The target was a chromosomal replication initiator DnaA C-terminal domain-containing protein.

Target sequence: MQHKPRPRPDANDHVIAFRVHQLRTLGHLTPTDYVRLRSLELRIPSKIMLGPSRRQDITGHRRRIMWELREQRRMSLPAIARVFSRDHKTVFYALRKIEMENAQ

Starting nanobody, numbered sequentially along the chain: QVQLVESGGGLVQAGGSLRLSCAASGSSISRYEAGWYRQAPGKQRELVAAINIFGIIGYADSVKGRFTLSRDNAKNTVYLQMNSLKPEDTAVYYCNVVYIRSYWGQGTQVTVSS

Modelled complex:
Amino acid sequence: MQHKPRPRPDANDHVIAFRVHQLRTLGHLTPTDYVRLRSLELRIPSKIMLGPSRRQDITGHRRRIMWELREQRRMSLPAIARVFSRDHKTVFYALRKIEMENAQ
Amino acid sequence: QVQLVESGGGLVQAGGSLRLSCAASGSSISRYEAGWYRQAPGKQRELVAAINIFGIIGYADSVKGRFTLSRDNAKNTVYLQMNSLKPEDTAVYYCNVVYIRSYWGQGTQVTVSS
């Protein structure tokens, strides 16, 4: 069963944009709450983002969020892996892929 | 590092209009979520309007229909058009941008006289 990662715009989008900006600016989110916030912005259910889906659009966003946790929180690879229930080598390769893409 | 400079504040009569500008340097504003906050004396800083990376804009209930946020990526500038101003809109207005870290301007004073 697949979810559409970008549902149609609705009135909630404007409320979400306002609230997300507040929360991001306050800067005191747990790593898991940060992932939930980013998932809300992307319109991906957080259980899908934290879960095992290998759809390319989902995995691309997940890798980006892993990178943000590394950069924002200076989290170790094992700590990031625990947030996503992955082994740390999976996180290592995800971060290298983002770094290679950023270097282009 | 991003530097932000607000301008456009001043004294205006109730019912009047002002346009605030937030000029960014050091990085492109389009990479960031942007927002306008305000702080009146003795009060907490409050979010007035914000735009996310998808271009979706949200407003505080107290300013909906009167204030309009916009962004001009070519000028690397965020604006707040303020119409139908009320004395309770009197505050220092700050812009900020955020991706991973937040960057803030120094603020611009808006004073609305009755």

Binding was never measured, and all structures and outcomes described here were computed predictions.

The first design applied Y99R to the starting nanobody, which served as the reference. Tyr99, in CDR3, hydrogen-bonded to target Arg64 and, through its backbone, to target Arg24. The predicted outcome for binding was essentially no change, and the edit was not kept. Arg99 only grazed target Arg24, and binder Phe54 lost contact with target Arg6, suggesting that these interactions were dispensable at this stage.

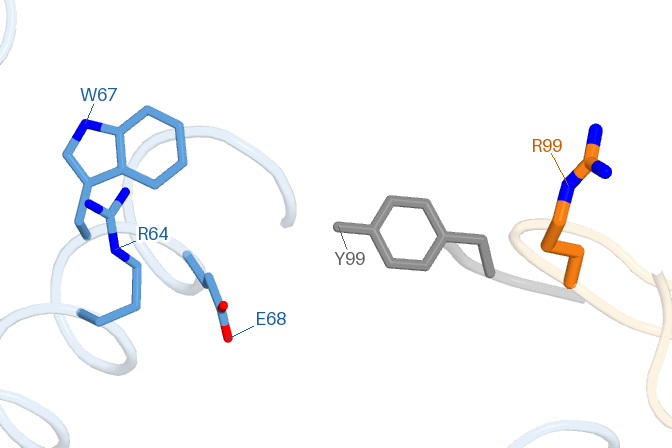
Y99R near target Arg64, Trp67 and Glu68, with the old side chain gray, the new one orange and target residues blue. In every panel, a dashed line is a polar contact in that particular model; the text goes by what most predictions agree on, which may be fewer bonds.

A50F and Y59F were combined in CDR2, where Ala50 rested against target His21 and Tyr59 brushed target Phe18. The variant was predicted to bind far less avidly than the reference and was discarded. It could not be placed reliably on the target. A phenyl ring may have been too large for the space beside His21, although the two edits were not separated.

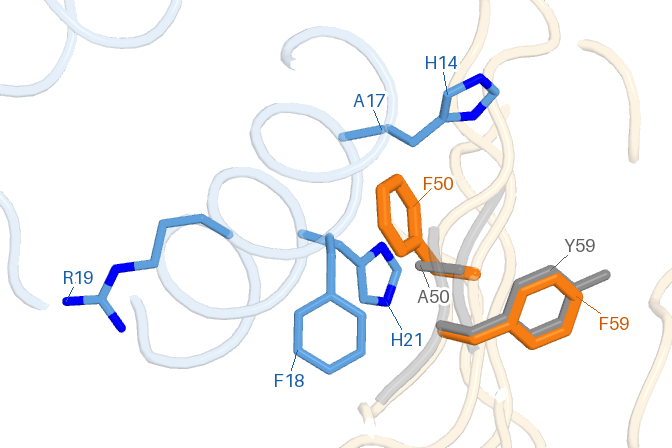
A50F and Y59F overlaid on the reference pose, near target Phe18 and His21.

I57L altered a CDR2 residue whose backbone hydrogen-bonded to target His14. Predicted affinity stayed about level, and the reference was retained. Leu57 kept the bond, as expected for a main-chain interaction, while binder Phe54 again lost contact with target Arg6.

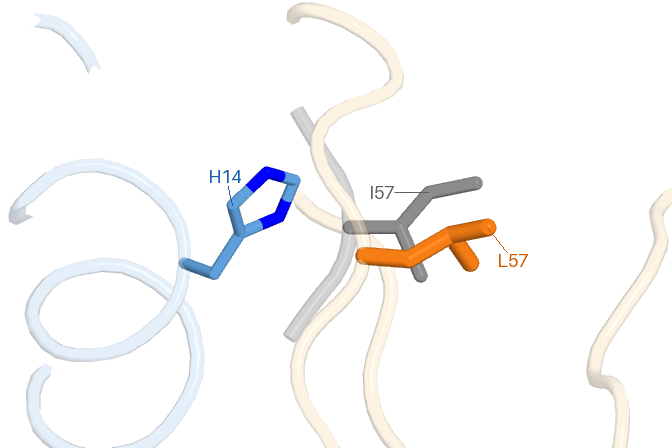
I57L beside target His14.

The edit N96L was made in CDR3, where Asn96 hydrogen-bonded to target His21. The modelled outcome was a large decline in binding, and the edit was dropped. No dependable complex emerged. Leucine resembles asparagine in size but has no polar side-chain atoms, so it probably left the His21 ring without a partner.

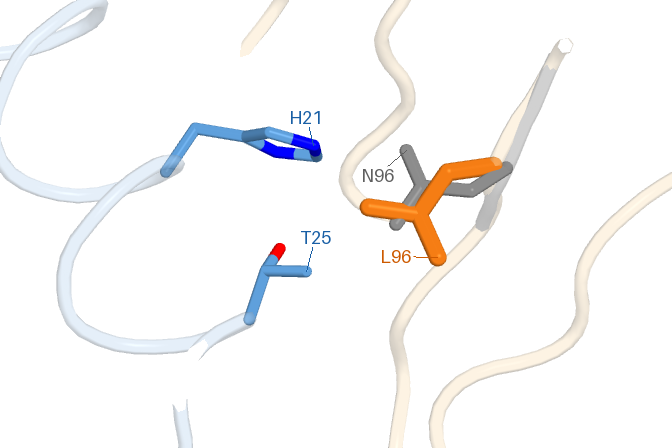
N96L overlaid on the reference pose, near target His21 and Thr25.

Y59S removed the CDR2 ring that lay in marginal contact with target Phe18. This variant was expected to bind about as well as the reference, which stayed in place. Ser59 was similarly peripheral, implying that the ring had contributed little. Binder Phe54 and Ile100 lost their contacts with target Arg6 and Glu71, respectively, at no evident cost.

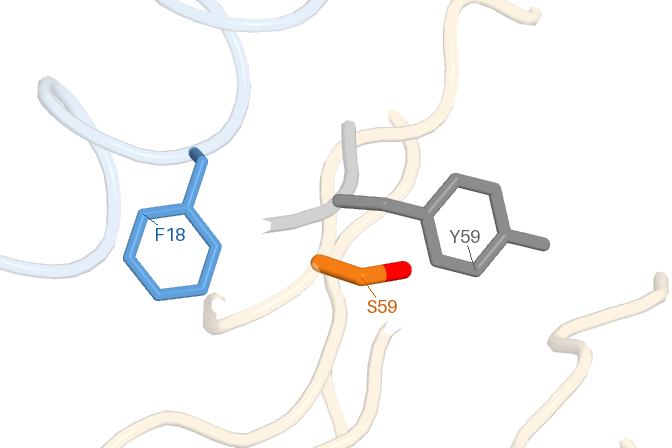
Y59S beside target Phe18.

E33K reversed a charge in CDR1. Glu33 formed a salt bridge with target Arg24 but also lay near the like-charged target Glu41. Computed affinity fell sharply, and the edit was rejected. The binding mode became uncertain. Lysine might have paired with Glu41, but placing a positive charge beside Arg24 probably cost more.

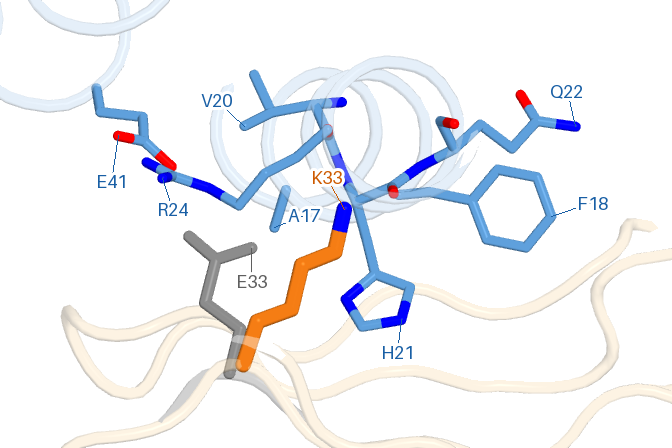
E33K overlaid on the reference pose, near target His21, Arg24 and Glu41.

F54I and V98P were introduced together. Phe54 in CDR2 lay against target Arg6, and Val98 in CDR3 against target Arg24. The predicted result was a decline in binding, and neither edit was kept. No credible arrangement of the complex was obtained. Loss of the aromatic ring or a proline-imposed constraint on the CDR3 backbone could each have been responsible.

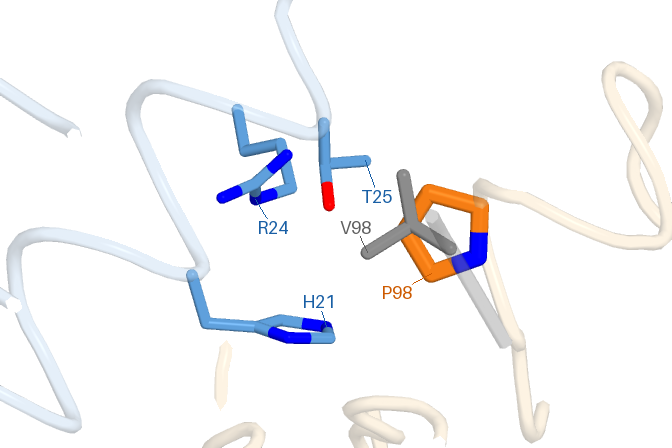
V98P overlaid on the reference pose, near target His21, Arg24 and Thr25.

G35A added a methyl group at the end of CDR1, where Gly35 made only slight contact with target His21. The variant was predicted to bind much less avidly than the reference and was set aside. Its position on the target was unresolved. The absence of a side chain may have been what left room for His21, or the nanobody may have needed glycine's backbone freedom there.

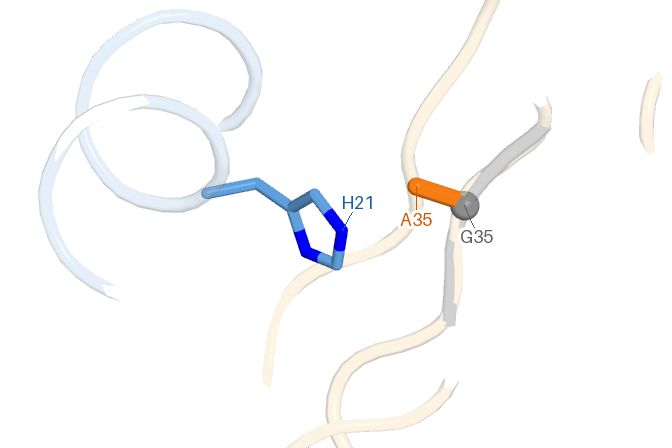
G35A overlaid on the reference pose, beside target His21.

E33Y was paired with Y59D. Glu33 held the salt bridge to target Arg24 close to target Glu41, while Tyr59 skimmed target Phe18. Predicted affinity rose, and this design became the reference. Tyr33 packed against target Val20 and Arg24 and hydrogen-bonded to Glu41, whereas Asp59 remained at the margin. A neutral ring with a hydroxyl plausibly suited this site of mixed charge, turning a repulsion into a bond, but the gain could not be assigned to either edit alone.

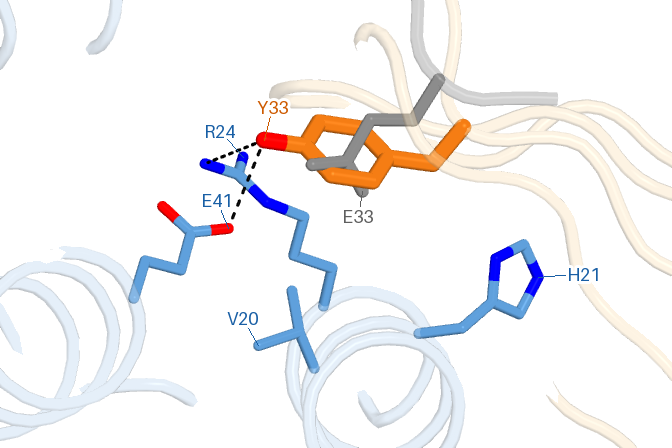
E33Y among target Val20, His21, Arg24 and Glu41.

V98Y and Y99S changed adjacent CDR3 residues. Val98 contacted target Arg24, and Tyr99 now lay against target Met1 and Arg24, retaining its backbone bond to the latter. The modelled outcome was a steep decline in binding, so both edits were dropped. The complex was poorly defined. Crowding at position 98, lost packing at position 99, or both could have caused this.

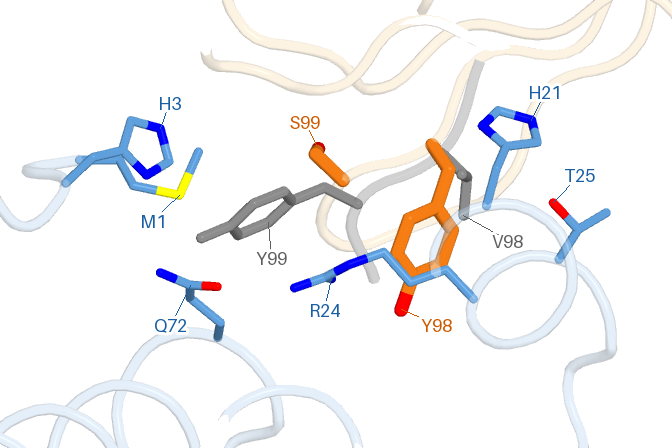
V98Y and Y99S overlaid on the reference pose, near target Met1, His3 and Arg24.

N96Y placed a phenol where binder Asn96 hydrogen-bonded to target His21. This variant was expected to bind far less avidly than the reference and was not adopted. It had no well-supported binding mode. Tyrosine can form hydrogen bonds, but its hydroxyl probably extended too far for the space beside His21.

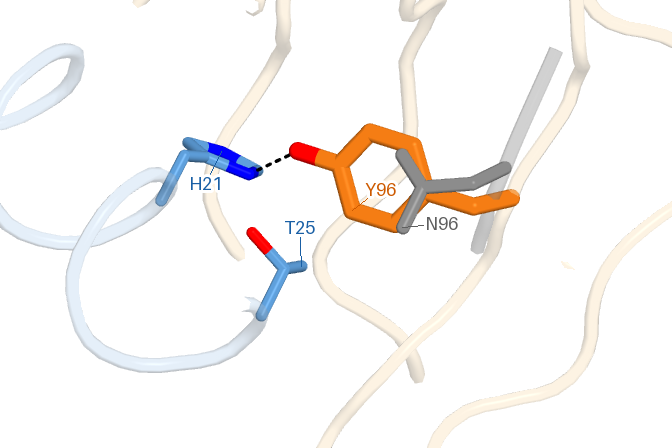
N96Y near target His21 and Thr25.

N96H substituted an imidazole for the same amide, again at the hydrogen bond to target His21. Computed affinity rose sharply, and the design became the new reference. His96 preserved the bond and added packing against target His21 and Thr25, while the backbone of binder Tyr99 gained a bond to target Gln72. Histidine apparently combined the polarity that leucine lacked with a ring more compact than that of tyrosine.

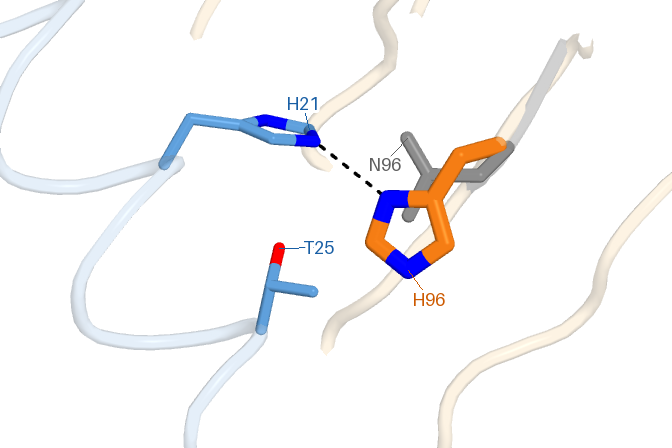
N96H near target His21 and Thr25, with the earlier binder overlaid on the new pose.

The edit A50K lengthened the small CDR2 side chain resting on target His21. The predicted effect on binding was a large decline, and the reference stood. The nanobody could not be positioned with confidence. As in the design containing Phe50, a large side chain probably did not fit, and burying a charge may have added to the penalty.

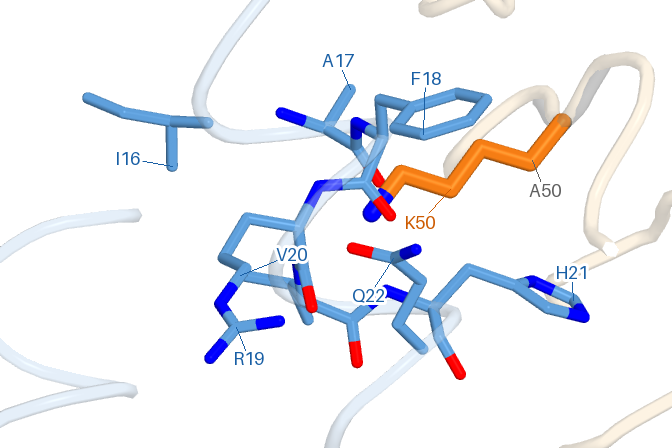
A50K overlaid on the reference pose, near target Ala17, Phe18 and His21.

F54L replaced a CDR2 ring that by then contacted target Arg6, Glu41 and Leu42. The variant was predicted to bind much less avidly than the reference and was discarded. Leu54 reached only Glu41. The broad, flat ring was probably needed to span this patch, consistent with the earlier decline of the design containing Ile54.

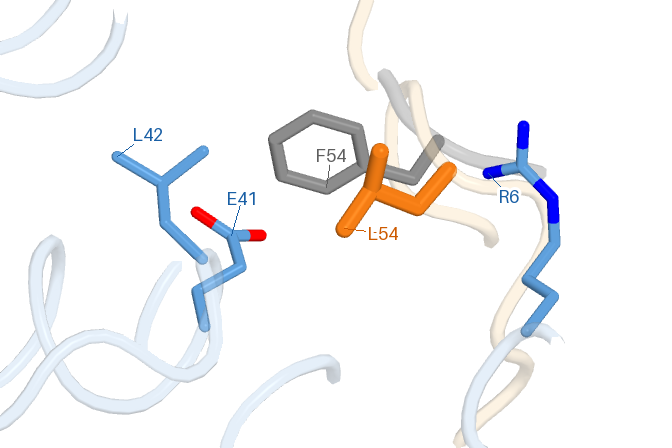
F54L near target Arg6, Glu41 and Leu42.

I57H and D59N were combined in CDR2, where the Ile57 backbone bonded to target His14 and Asp59 lightly touched target Phe18. Modelled affinity dropped steeply, and neither edit was retained. Both interactions persisted in the variant, so the contacts did not explain the loss.

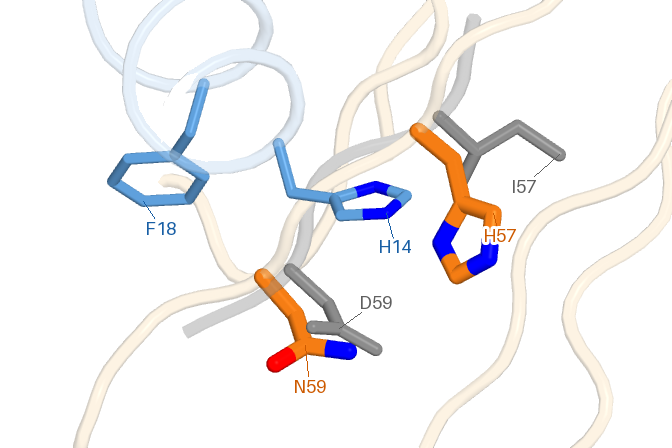
I57H and D59N near target His14 and Phe18.

Y33D returned an acid to CDR1. In the reference, Tyr33 packed against target Val20, Arg24 and Glu41 and hydrogen-bonded to target Arg24, Arg38 and Glu41. The predicted outcome was a large decline in binding, and Tyr33 was kept. Asp33 formed a salt bridge with Arg24 but brought a like charge close to Glu41. Despite some new contacts elsewhere, binder Phe54, His96 and Tyr99 lost interactions with target Glu41, Thr25 and Arg24, respectively. The salt bridge apparently could not replace the ring's packing and hydrogen bonds.

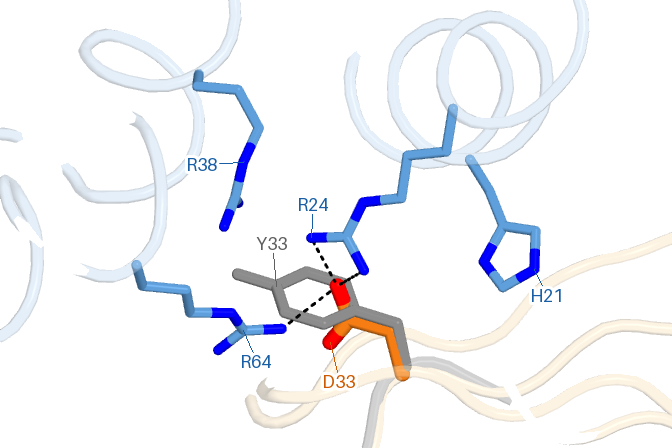
Y33D near target Arg24 and Arg38, with the earlier binder overlaid on the new pose.

Y99W enlarged a CDR3 residue that now packed against target Trp67 and Glu68, hydrogen-bonded to Glu68, and made backbone bonds to target Arg24 and Gln72. The variant was expected to bind far less avidly than the reference and was rejected. No reliable complex was produced. The indole lacked the hydroxyl and may have been too wide. Arginine had been tolerated here, but it is more flexible and was tested before these contacts had all formed.

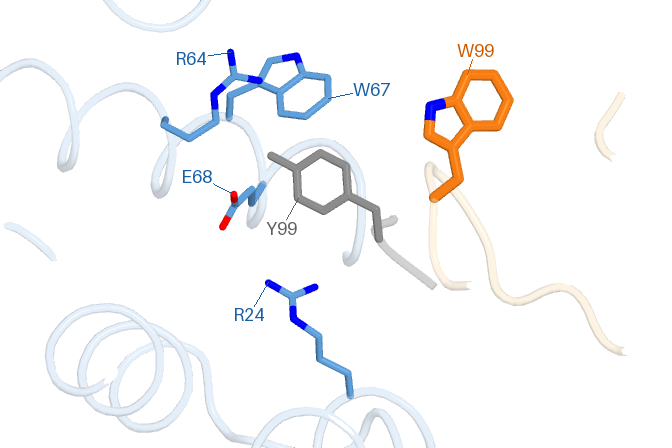
Y99W overlaid on the reference pose, near target Arg24, Trp67 and Glu68.

V98S put a smaller, polar side chain where binder Val98 pressed against target Arg24. Predicted affinity rose, and the edit was carried forward. Ser98 scarcely reached Arg24, while framework Tyr37 gained a hydrogen bond to target His21 and contact with target Leu26. Binder Tyr33 lost its packing on target Val20 and its bond to Arg24, and binder His96 no longer packed against His21. Reduced bulk may have let the interface settle differently, although this mixed exchange did not fully explain the gain.

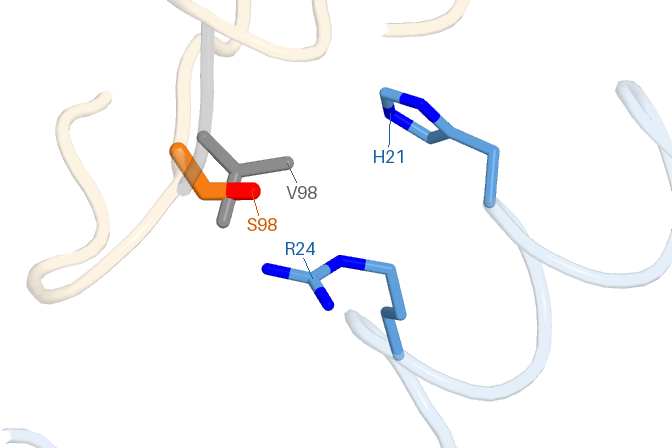
V98S near target His21 and Arg24.

The best design carried E33Y, Y59D, N96H and V98S. It was predicted to bind far better than the starting nanobody, and its interface was modelled with confidence.

Final sequence: QVQLVESGGGLVQAGGSLRLSCAASGSSISRYYAGWYRQAPGKQRELVAAINIFGIIGDADSVKGRFTLSRDNAKNTVYLQMNSLKPEDTAVYYCHVSYIRSYWGQGTQVTVSS

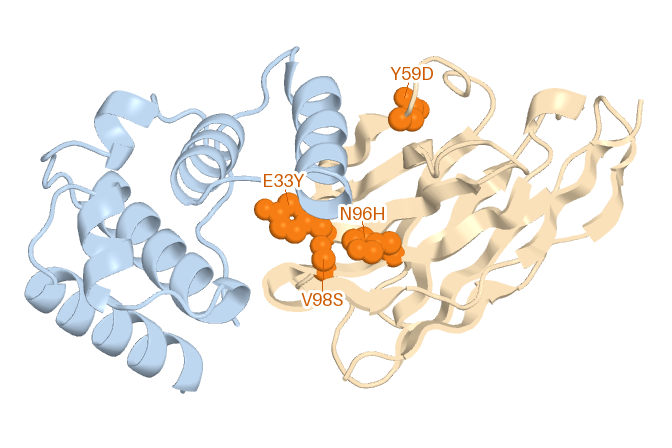
The final complex, with the target pale blue, the binder pale orange and side chains that differ from the start as orange spheres.

Overall, the predictions favored a close fit to the target helix bearing Phe18, His21, Arg24 and Thr25. Binder Tyr37, Leu47, Ala60 and Trp104, all unedited framework residues, covered this face. Around target His21, the preferred binder residues were the small Gly35 and Ala50 and a compact polar ring, His96. Near target Arg24 and Glu41, the binder fared best with a neutral, hydrogen-bonding aromatic at position 33 and a small serine at 98. Binder Phe54 supplied a flat ring against target Arg6, Glu41 and Leu42, while binder Tyr99 and Ile100 covered the helix bearing target Trp67 and Glu68.

The predictions disfavored added bulk at binder positions 35 and 50, leucine or tyrosine at 96, a charge at 33, an aliphatic residue at 54 and tryptophan at 99. Positions 57 and 59 accepted leucine and serine singly, but the decline with I57H and D59N together cautioned against treating them as freely variable.